Client: The target is adenylosuccinate lyase from Sphingobacterium.

Target sequence: MDNQRFQTISEALYQYGASDLNKDILKHISIDELICVSTSTENQRAAFRAAWALEHILLSSVDLLHRYQKQIATLYITTTNWSVLRSISKLLLELHKASKKGLDLPDEDNEEKLLEKTFQLLADTNCPIAVRCNAYDILLAFVVKHPWLAHELRIQIQFDLEKKNTPALSSRGLRILKKLKD

Starting minibinder sequence: SKEIERVTQTVLDIKASGAMSDRELRRYGFRDFMRLIMSYARQGETELAQQAWDARRRVKALVFDN

Predicted starting complex, target first:
């Protein structure tokens, strides 16, 4: 993407409020362009705003989300921006939910990289609560294929709750711990 | 570290013996690496956790890169 187009997209995104984050954005800015801006390490604010737009647009259309599943998985694996991770982890969770309905999951190579990334996030003490909670649910979604994850996920949730118990962490964590008993 | 070397050799032995198929290795064969990494992270051993991640990556390349 050229620098002028990047700046034009960024300026538009800065003006959008929550009610503007819908498919009408696609009349002016493509999903591919939003993904490109979301990868920016130099402009973390623009990256956040682009990922936030992606979140709303793609959660509103499972067909679009599925079409871009490889790019979403790549963004989750590669980004170090916590705000982008919050939005993209929600999209990844939606992709995993859809797998119960016959939609495709990332291929085996991407699955392994997703698991590795998710463990890296949980090992990072700077991981925000929202991202951490989504990471728990991502690991839980993989327990069927990887039963050994159940034990490690339980230990990690119990450790995190002992270190810092917040309403959000407790609500998500305790619900998952109940499911892991079985 | 001694634990990283032990976990590494265990995975290599499993691959060499054929005790697990490649599919089984992908699902179960690296669980001890993950447990060790997370244990190091919880103990604040950031450098050891990174060394264990690197070792896991190298072992996976060796056992699946054929």
């Amino acid at each position: 993407m050229d620098n002028q187009r990047f700046q034009t997209i960024s300026e538009a995104l800065y003006q959008y409020g929550a009610s503007d984050l819908n498919k009408d954005i696609l009349k002016h800015i493509s999903i591919d362009e939003l993904i490109c801006v979301s990868t920016s390490t130099e402009n973390q604010r623009a990256a956040f705003r682009a990922a936030w737009a992606l979140e709303h647009i793609l959660l509103s259309s499972v067909d679009l989300l599925h079409r871009y599943q490889k790019q979403i998985a790549t963004l989750y694996i590669t980004t170090t921006n916590w705000s982008v991770l919050r939005s993209i982890s929600k999209l990844l969770l939606e992709l995993h939910k859809a797998s119960k309905k016959g939609l495709d999951l990332p291929d085996e190579d991407n699955e392994e990289k997703l698991l590795e990334k998710t463990f890296q996030l949980l090992a990072d003490t700077n991981c925000p609560i929202a991202v951490r909670c989504n990471a728990y649910d991502i690991l839980l979604a993989f327990v069927v294929k990887h039963p050994w994850l159940a034990h490690e996920l339980r230990i990690q949730i119990q450790f995190d709750l002992e270190k810092k118990n917040t309403p959000a962490l407790s609500s998500r964590g305790l619900r998952i711990l109940k499911k892991l008993k079985d | 570290s001694k634990e990283i070397e032990r976990v590494t050799q265990t995975v290599l032995d499993i691959k060499a013996s054929g005790a697990m198929s490649d599919r089984e290795l992908r699902r179960y064969g690296f669980r001890d690496f993950m447990r060790l990494i997370m244990s190091y992270a919880r103990q604040g051993e950031t450098e050891l956790a990174q060394q264990a991640w690197d070792a896991r990556r190298r072992v996976k390349a060796l056992v699946f890169d054929n």

Consultant: All structures here are computed, and each effect comes from comparing predicted interfaces rather than from measurement.

Client: What happens if the binder's Arg42 changes to Leu?

Consultant: Computed binding goes down. From the binder's second helix, Arg42 forms a salt bridge with the target's Glu152, hydrogen bonds to its Gln156 and rests against its Phe159. Leucine can make neither polar interaction, which may explain why the mutant has no reliable predicted placement. The starting design remains the parent.

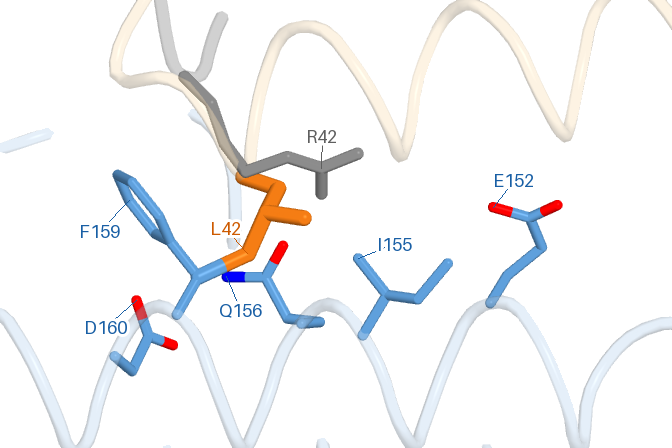
Arg42 to Leu near the target's Glu152, Gln156 and Phe159, with the old side chain gray, the new one orange and target residues blue. Dashes in these pictures mark polar contacts in a single prediction; a bond that most other predictions lack is treated as absent in the text.

Client: And Arg42 to Glu?

Consultant: Predicted binding is weaker, and the binder's position is again uncertain. Glutamate would put a negative charge near the target's Glu152, probably turning an attraction into a repulsion.

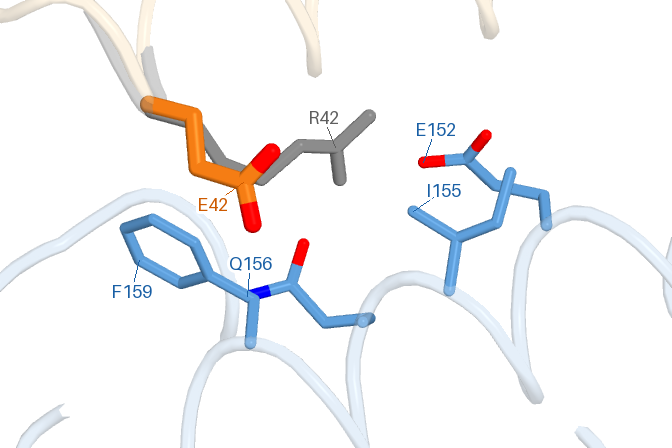
Arg42 to Glu, laid onto the parent's pose, near the target's Glu152, Gln156 and Phe159.

Client: What about Arg27 to Ser, in the same helix?

Consultant: That is predicted to be beneficial. Arginine lies against the target's loop residue His146 and makes a backbone hydrogen bond to its Trp148. Serine keeps that bond and adds hydrogen bonds to His146, although the binder's Lys60 stops packing against the target's Glu112. A small polar residue seems to fit this loop better. This mutant becomes the parent.

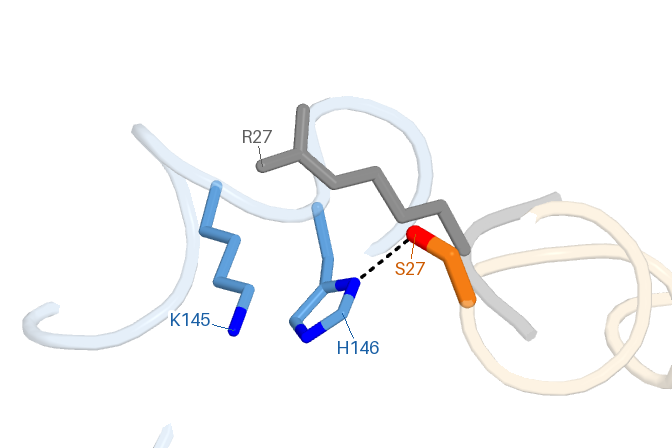
Arg27 to Ser beside the target's Lys145 and His146.

Client: Suppose Arg31 to Ile and Arg42 to Trp come together?

Consultant: Computed binding falls sharply, with no dependable docking. In the parent, Arg31 leans on the target's Trp148, while Arg42 pairs with its Glu152. Losing that salt bridge plausibly contributes, but the two changes cannot be judged separately. Neither is kept.

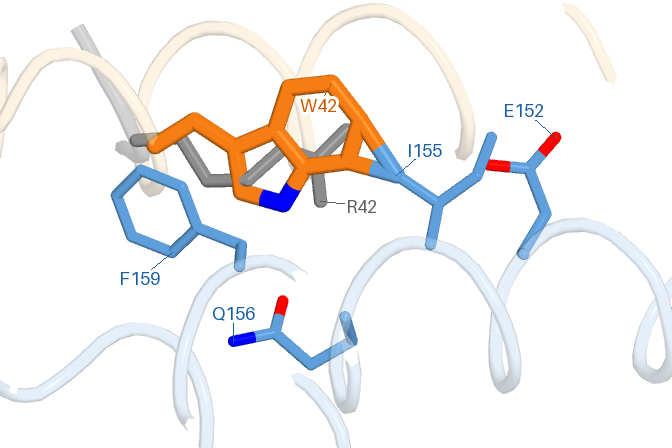
Arg42 to Trp near the target's Glu152, Gln156 and Phe159.

Client: How does Met34 to Phe fare?

Consultant: Predicted binding is stronger. Methionine, in the second helix, touches the target's Phe119 and Trp148. Phenylalanine retains both and also reaches its Glu116. A broad, rigid ring probably covers this aromatic patch more fully. The change joins Ser27 in the parent.

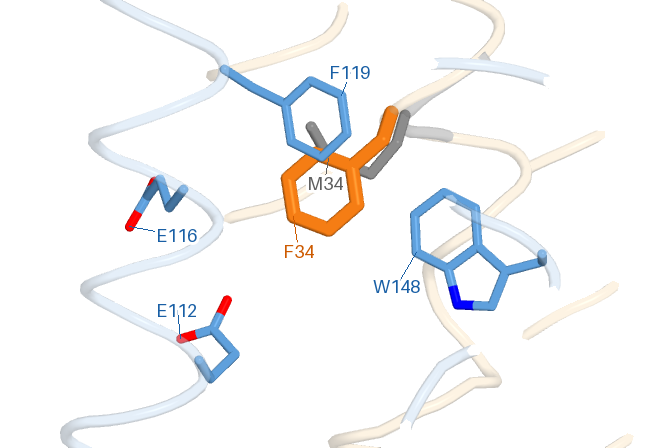
Met34 to Phe among the target's Glu116, Phe119 and Trp148.

Client: In the third helix, what does Trp53 to Tyr do?

Consultant: It is predicted to be strongly deleterious. Tryptophan sits against the target's Glu116, Phe119 and Gln120. Tyrosine still touches Glu116 and Gln120, and even hydrogen bonds to both, but loses Phe119. The larger ring system may provide coverage that exposed hydrogen bonds cannot replace, so Trp53 stays.

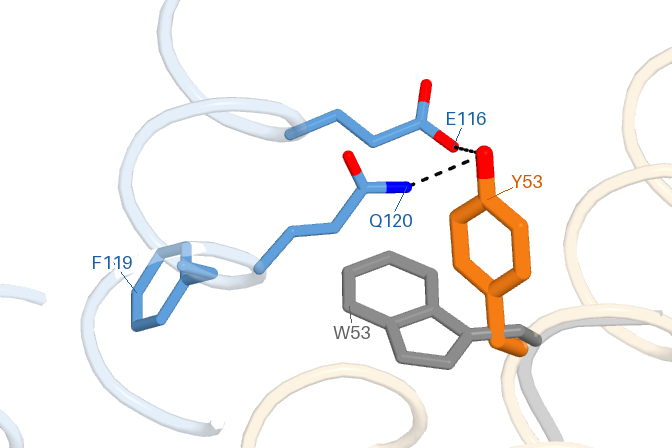
Trp53 to Tyr beside the target's Glu116, Phe119 and Gln120.

Client: And Met38 to Tyr?

Consultant: Computed binding drops a long way, and the model cannot settle on a placement. Met38, in the second helix, nestles among the target's Phe119, Leu122, Ala123 and Glu152. That mostly nonpolar site seems to suit a flexible, oily chain better than a stiff ring with a polar tip.

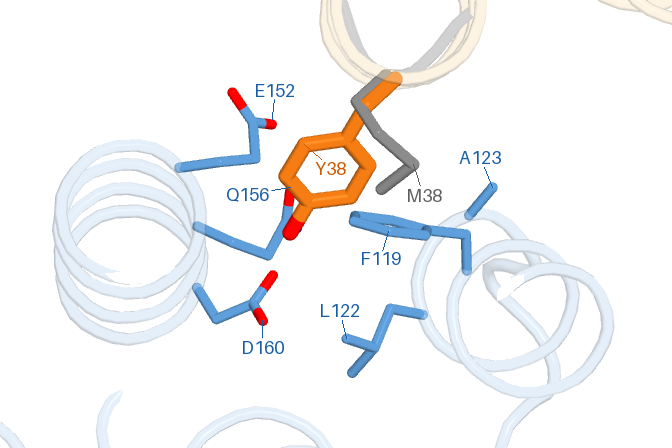
Met38 to Tyr, laid onto the parent's pose, near the target's Phe119, Leu122, Ala123 and Glu152.

Client: What about Met38 to Gln?

Consultant: Predicted binding is weaker. Glutamine still touches the target's Phe119 and Glu152 and adds a hydrogen bond to the Phe119 backbone, but loses Leu122 and Ala123. It is close to methionine in size, which suggests that nonpolar character matters here too. The parent keeps Met38.

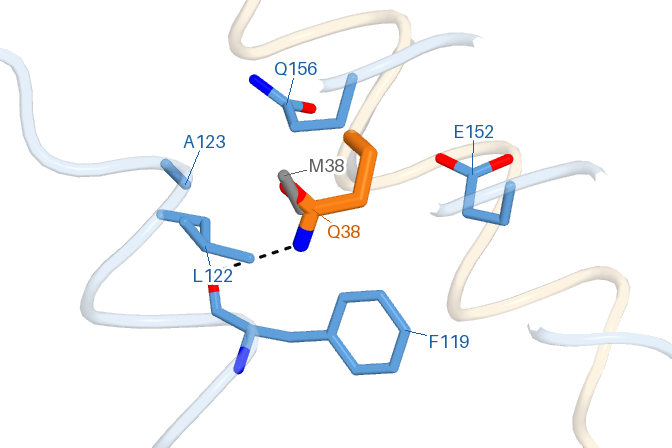
Met38 to Gln near the target's Phe119, Leu122, Ala123 and Glu152.

Client: What comes of pairing Tyr28 to Ile with Arg56 to Tyr?

Consultant: Computed binding goes up substantially. Tyr28, in the second helix, hydrogen bonds to the backbone of the target's Lys145 and touches its Trp148, whereas isoleucine makes no lasting contact. In the third helix, Arg56 gives up salt bridges with the target's Glu112 and Glu116, and tyrosine instead lies against Glu116 and hydrogen bonds to it.

Meanwhile, the binder's Phe30 gains contact with the target's Glu112, Leu115 and Glu116, though Phe34 loses the target's Trp148 and Trp53 loses its Phe119. The benefit may come from this repacking, but neither change can be credited alone. Both enter the parent.

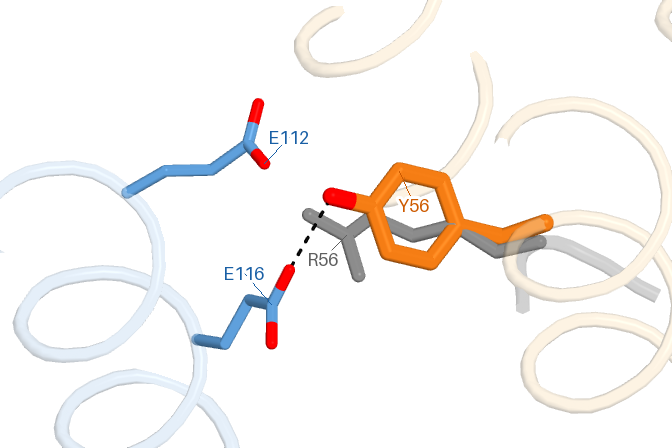
Arg56 to Tyr beside the target's Glu112 and Glu116.

Client: How about Lys60 to Asn?

Consultant: The change is predicted to be deleterious. From the third helix, lysine forms salt bridges with the target's Glu112 and Glu116. Asparagine, shorter and uncharged, only grazes Glu112. This acidic patch apparently favors reach and positive charge at this position, and Lys60 stays.

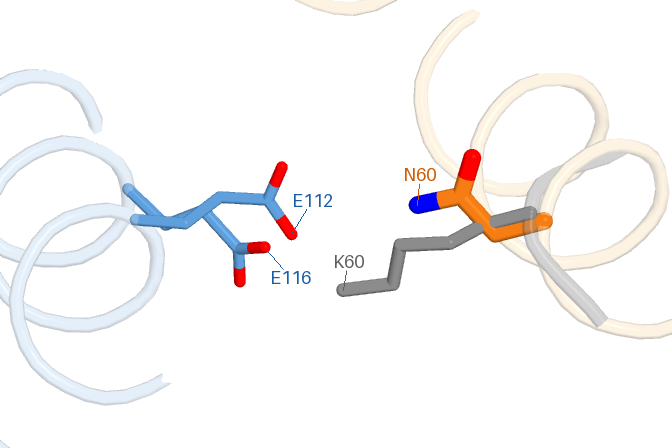
Lys60 to Asn near the target's Glu112 and Glu116.

Client: And Ala41 to Lys together with Arg42 to Lys?

Consultant: Predicted binding is much weaker, with no trustworthy arrangement of the complex. Ala41 sits against the target's Ala123, where lysine may be too large. Arg42 now touches the target's Ile155 as well as its earlier partners, and lysine there keeps the charge but lacks arginine's flat hydrogen-bonding end. Either change could be responsible, and both are dropped.

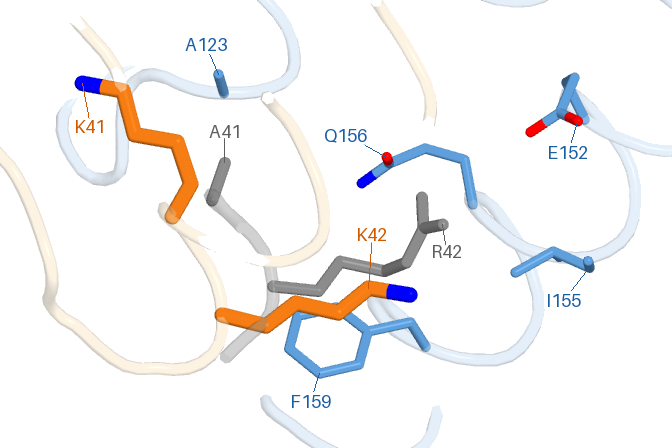
Ala41 to Lys and Arg42 to Lys near the target's Ala123, Glu152, Gln156 and Phe159.

Client: What does Arg26 to Leu do?

Consultant: Computed binding goes down steeply. Arg26, in the second helix, forms a salt bridge with the target's Glu112, which leucine merely touches. The binder's Tyr56 also loses its hydrogen bond to the target's Glu116, and the binder's Arg23 comes near the like-charged target residue Lys145. The salt bridge may help hold the surrounding interface in position, so the parent is unchanged.

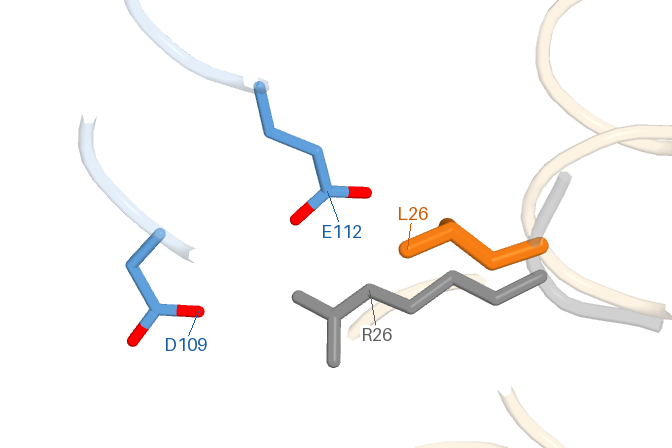
Arg26 to Leu near the target's Asp109 and Glu112.

Client: Further along that helix, what about Phe30 to Val?

Consultant: Predicted binding weakens. Phenylalanine spans the target's Glu112, Leu115, Glu116, Phe119 and Trp148, while valine reaches only Glu112 and Trp148. The binder's Phe34 and Trp53 pick up the target's Leu115 and Phe119, respectively, but Tyr56 loses its hydrogen bond. Valine seems too small for this space, and Phe30 is retained.

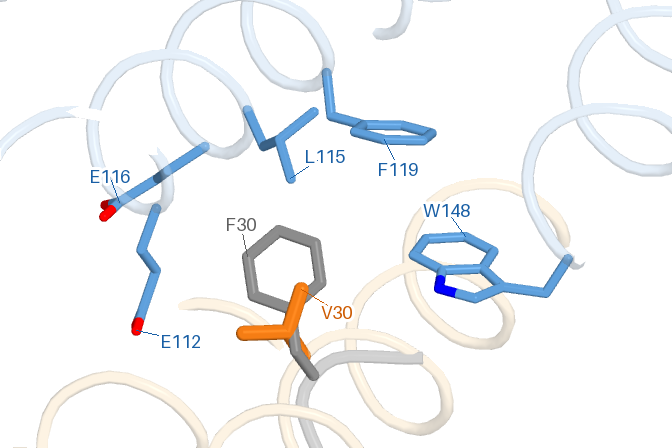
Phe30 to Val among the target's Glu112, Leu115, Glu116, Phe119 and Trp148.

Client: And Arg42 to Tyr?

Consultant: That is predicted to be highly deleterious. Tyrosine keeps contact with the target's Phe159 but loses its Glu152, Ile155 and Gln156. The binder's Arg35 takes over the salt bridge to Glu152, which apparently does not make up for arginine's combination of packing and polar bonds.

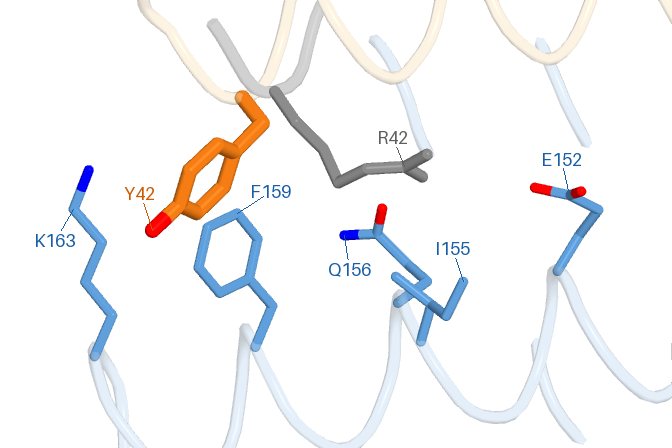
Arg42 to Tyr near the target's Glu152, Ile155, Gln156 and Phe159.

Client: What happens with Tyr56 to Ser?

Consultant: Computed binding is far lower. Tyrosine both covers the target's Glu116 and hydrogen bonds to it, whereas serine has no persistent contact with the target. Serine also carries a hydroxyl, but probably on too short a side chain to reach.

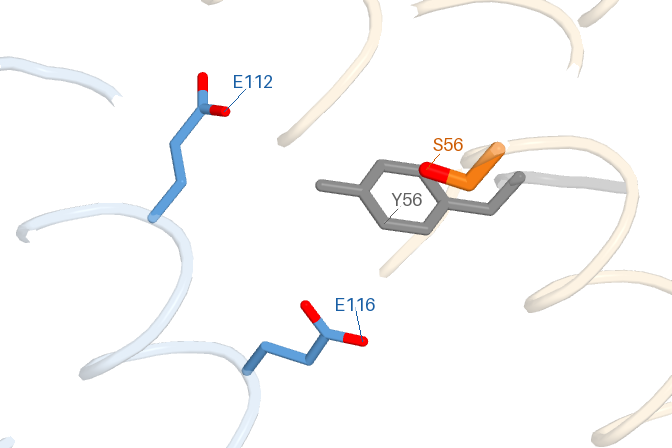
Tyr56 to Ser near the target's Glu112 and Glu116.

Client: And Tyr56 to Phe?

Consultant: Predicted binding is much weaker here too. The ring still lies against the target's Glu116, but the hydrogen bond is gone, and the binder's Phe30 loses the target's Leu115, Glu116 and Phe119. A new salt bridge from the binder's Arg57 to Glu116 does not compensate. Together with serine, this suggests the position needs both the hydroxyl and the ring that places it. Tyr56 stays.

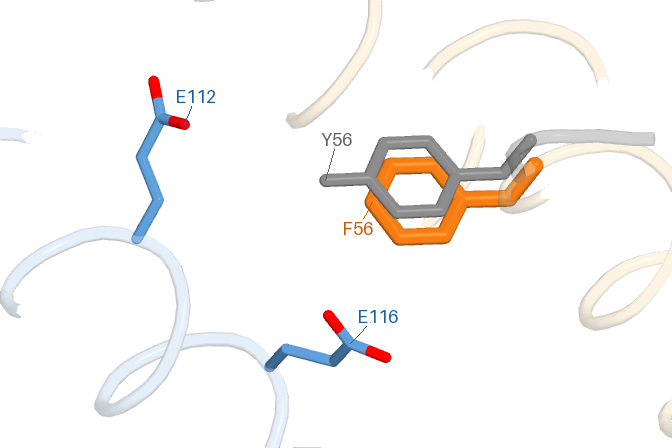
Tyr56 to Phe near the target's Glu112 and Glu116.

Client: How does Arg42 to Phe compare with the parent?

Consultant: Computed binding drops markedly. Phenylalanine touches the target's Gln156 and Phe159, but loses the contact with Ile155, the hydrogen bond to Gln156 and the salt bridge to Glu152. The binder's Arg35 again pairs with Glu152 instead. As with tyrosine, a ring against Phe159 seems insufficient, and Arg42 remains.

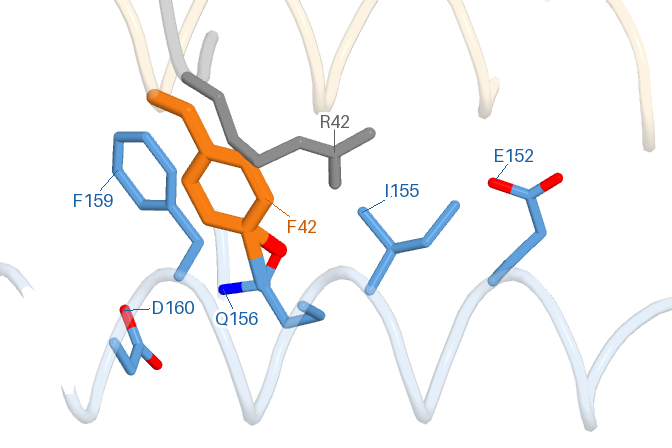
Arg42 to Phe near the target's Glu152, Ile155, Gln156 and Phe159.

Client: And Met38 to Lys?

Consultant: It is predicted to be severely deleterious, leaving the binder's placement unresolved. In this parent, methionine contacts the target's Phe119, Leu122 and Ala123. Lysine is similarly flexible, but would bring a charge into that nonpolar site. Like tyrosine and glutamine, it probably suffers from having a polar end here.

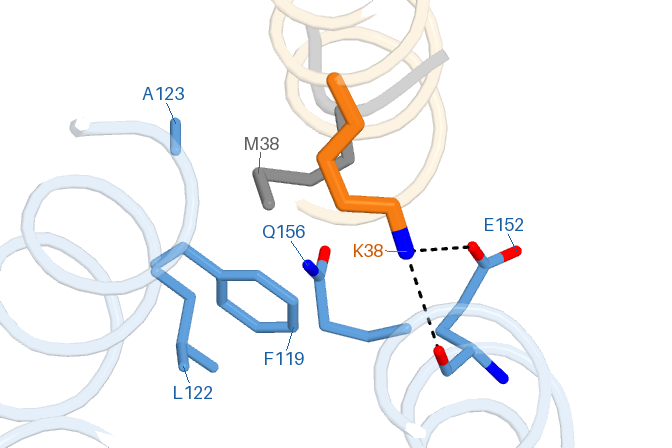
Met38 to Lys near the target's Phe119, Leu122 and Ala123.

Client: Which design is best overall?

Consultant: The one carrying Arg27 to Ser, Tyr28 to Ile, Met34 to Phe and Arg56 to Tyr. Its predicted binding is much stronger than the starting design's, and its interface is modelled with confidence.

Final sequence: SKEIERVTQTVLDIKASGAMSDRELRSIGFRDFFRLIMSYARQGETELAQQAWDAYRRVKALVFDN

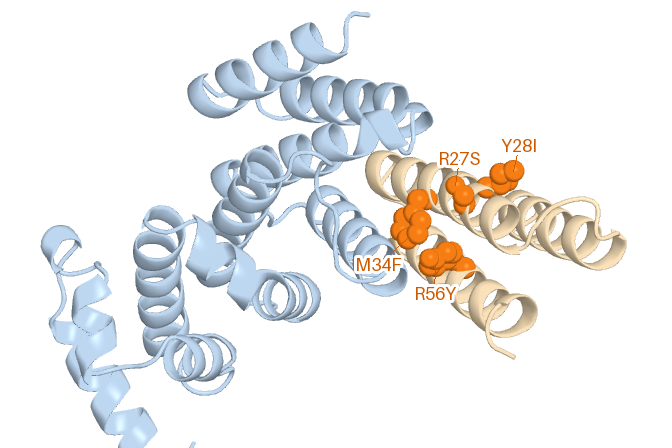
The whole final complex, with the target pale blue, the binder pale orange and side chains that differ from the start as orange spheres.

Client: So what does this target want from a binder?

Consultant: The predictions favor a nonpolar center flanked by well-placed polar groups. Large aromatics at binder positions 30, 34 and 53 cover the target surface around Leu115, Glu116, Phe119 and Gln120, while methionine at 38 fits against its Phe119, Leu122 and Ala123.

On one side, the binder's Arg26 and Lys60 supply positive charge to the target's Glu112, and Lys60 and Tyr56 both engage its Glu116. On the other, Arg42 meets the target's Glu152, Gln156 and Phe159, and no replacement tried matches it. Serine is favored over arginine at binder position 27, while Ile28 is supported only in combination with Tyr56.

The predictions argue against polar side chains at binder position 38, smaller ones at 30 or 53, losing tyrosine's ring or hydroxyl at 56, and removing the positive charge at 26, 42 or 60.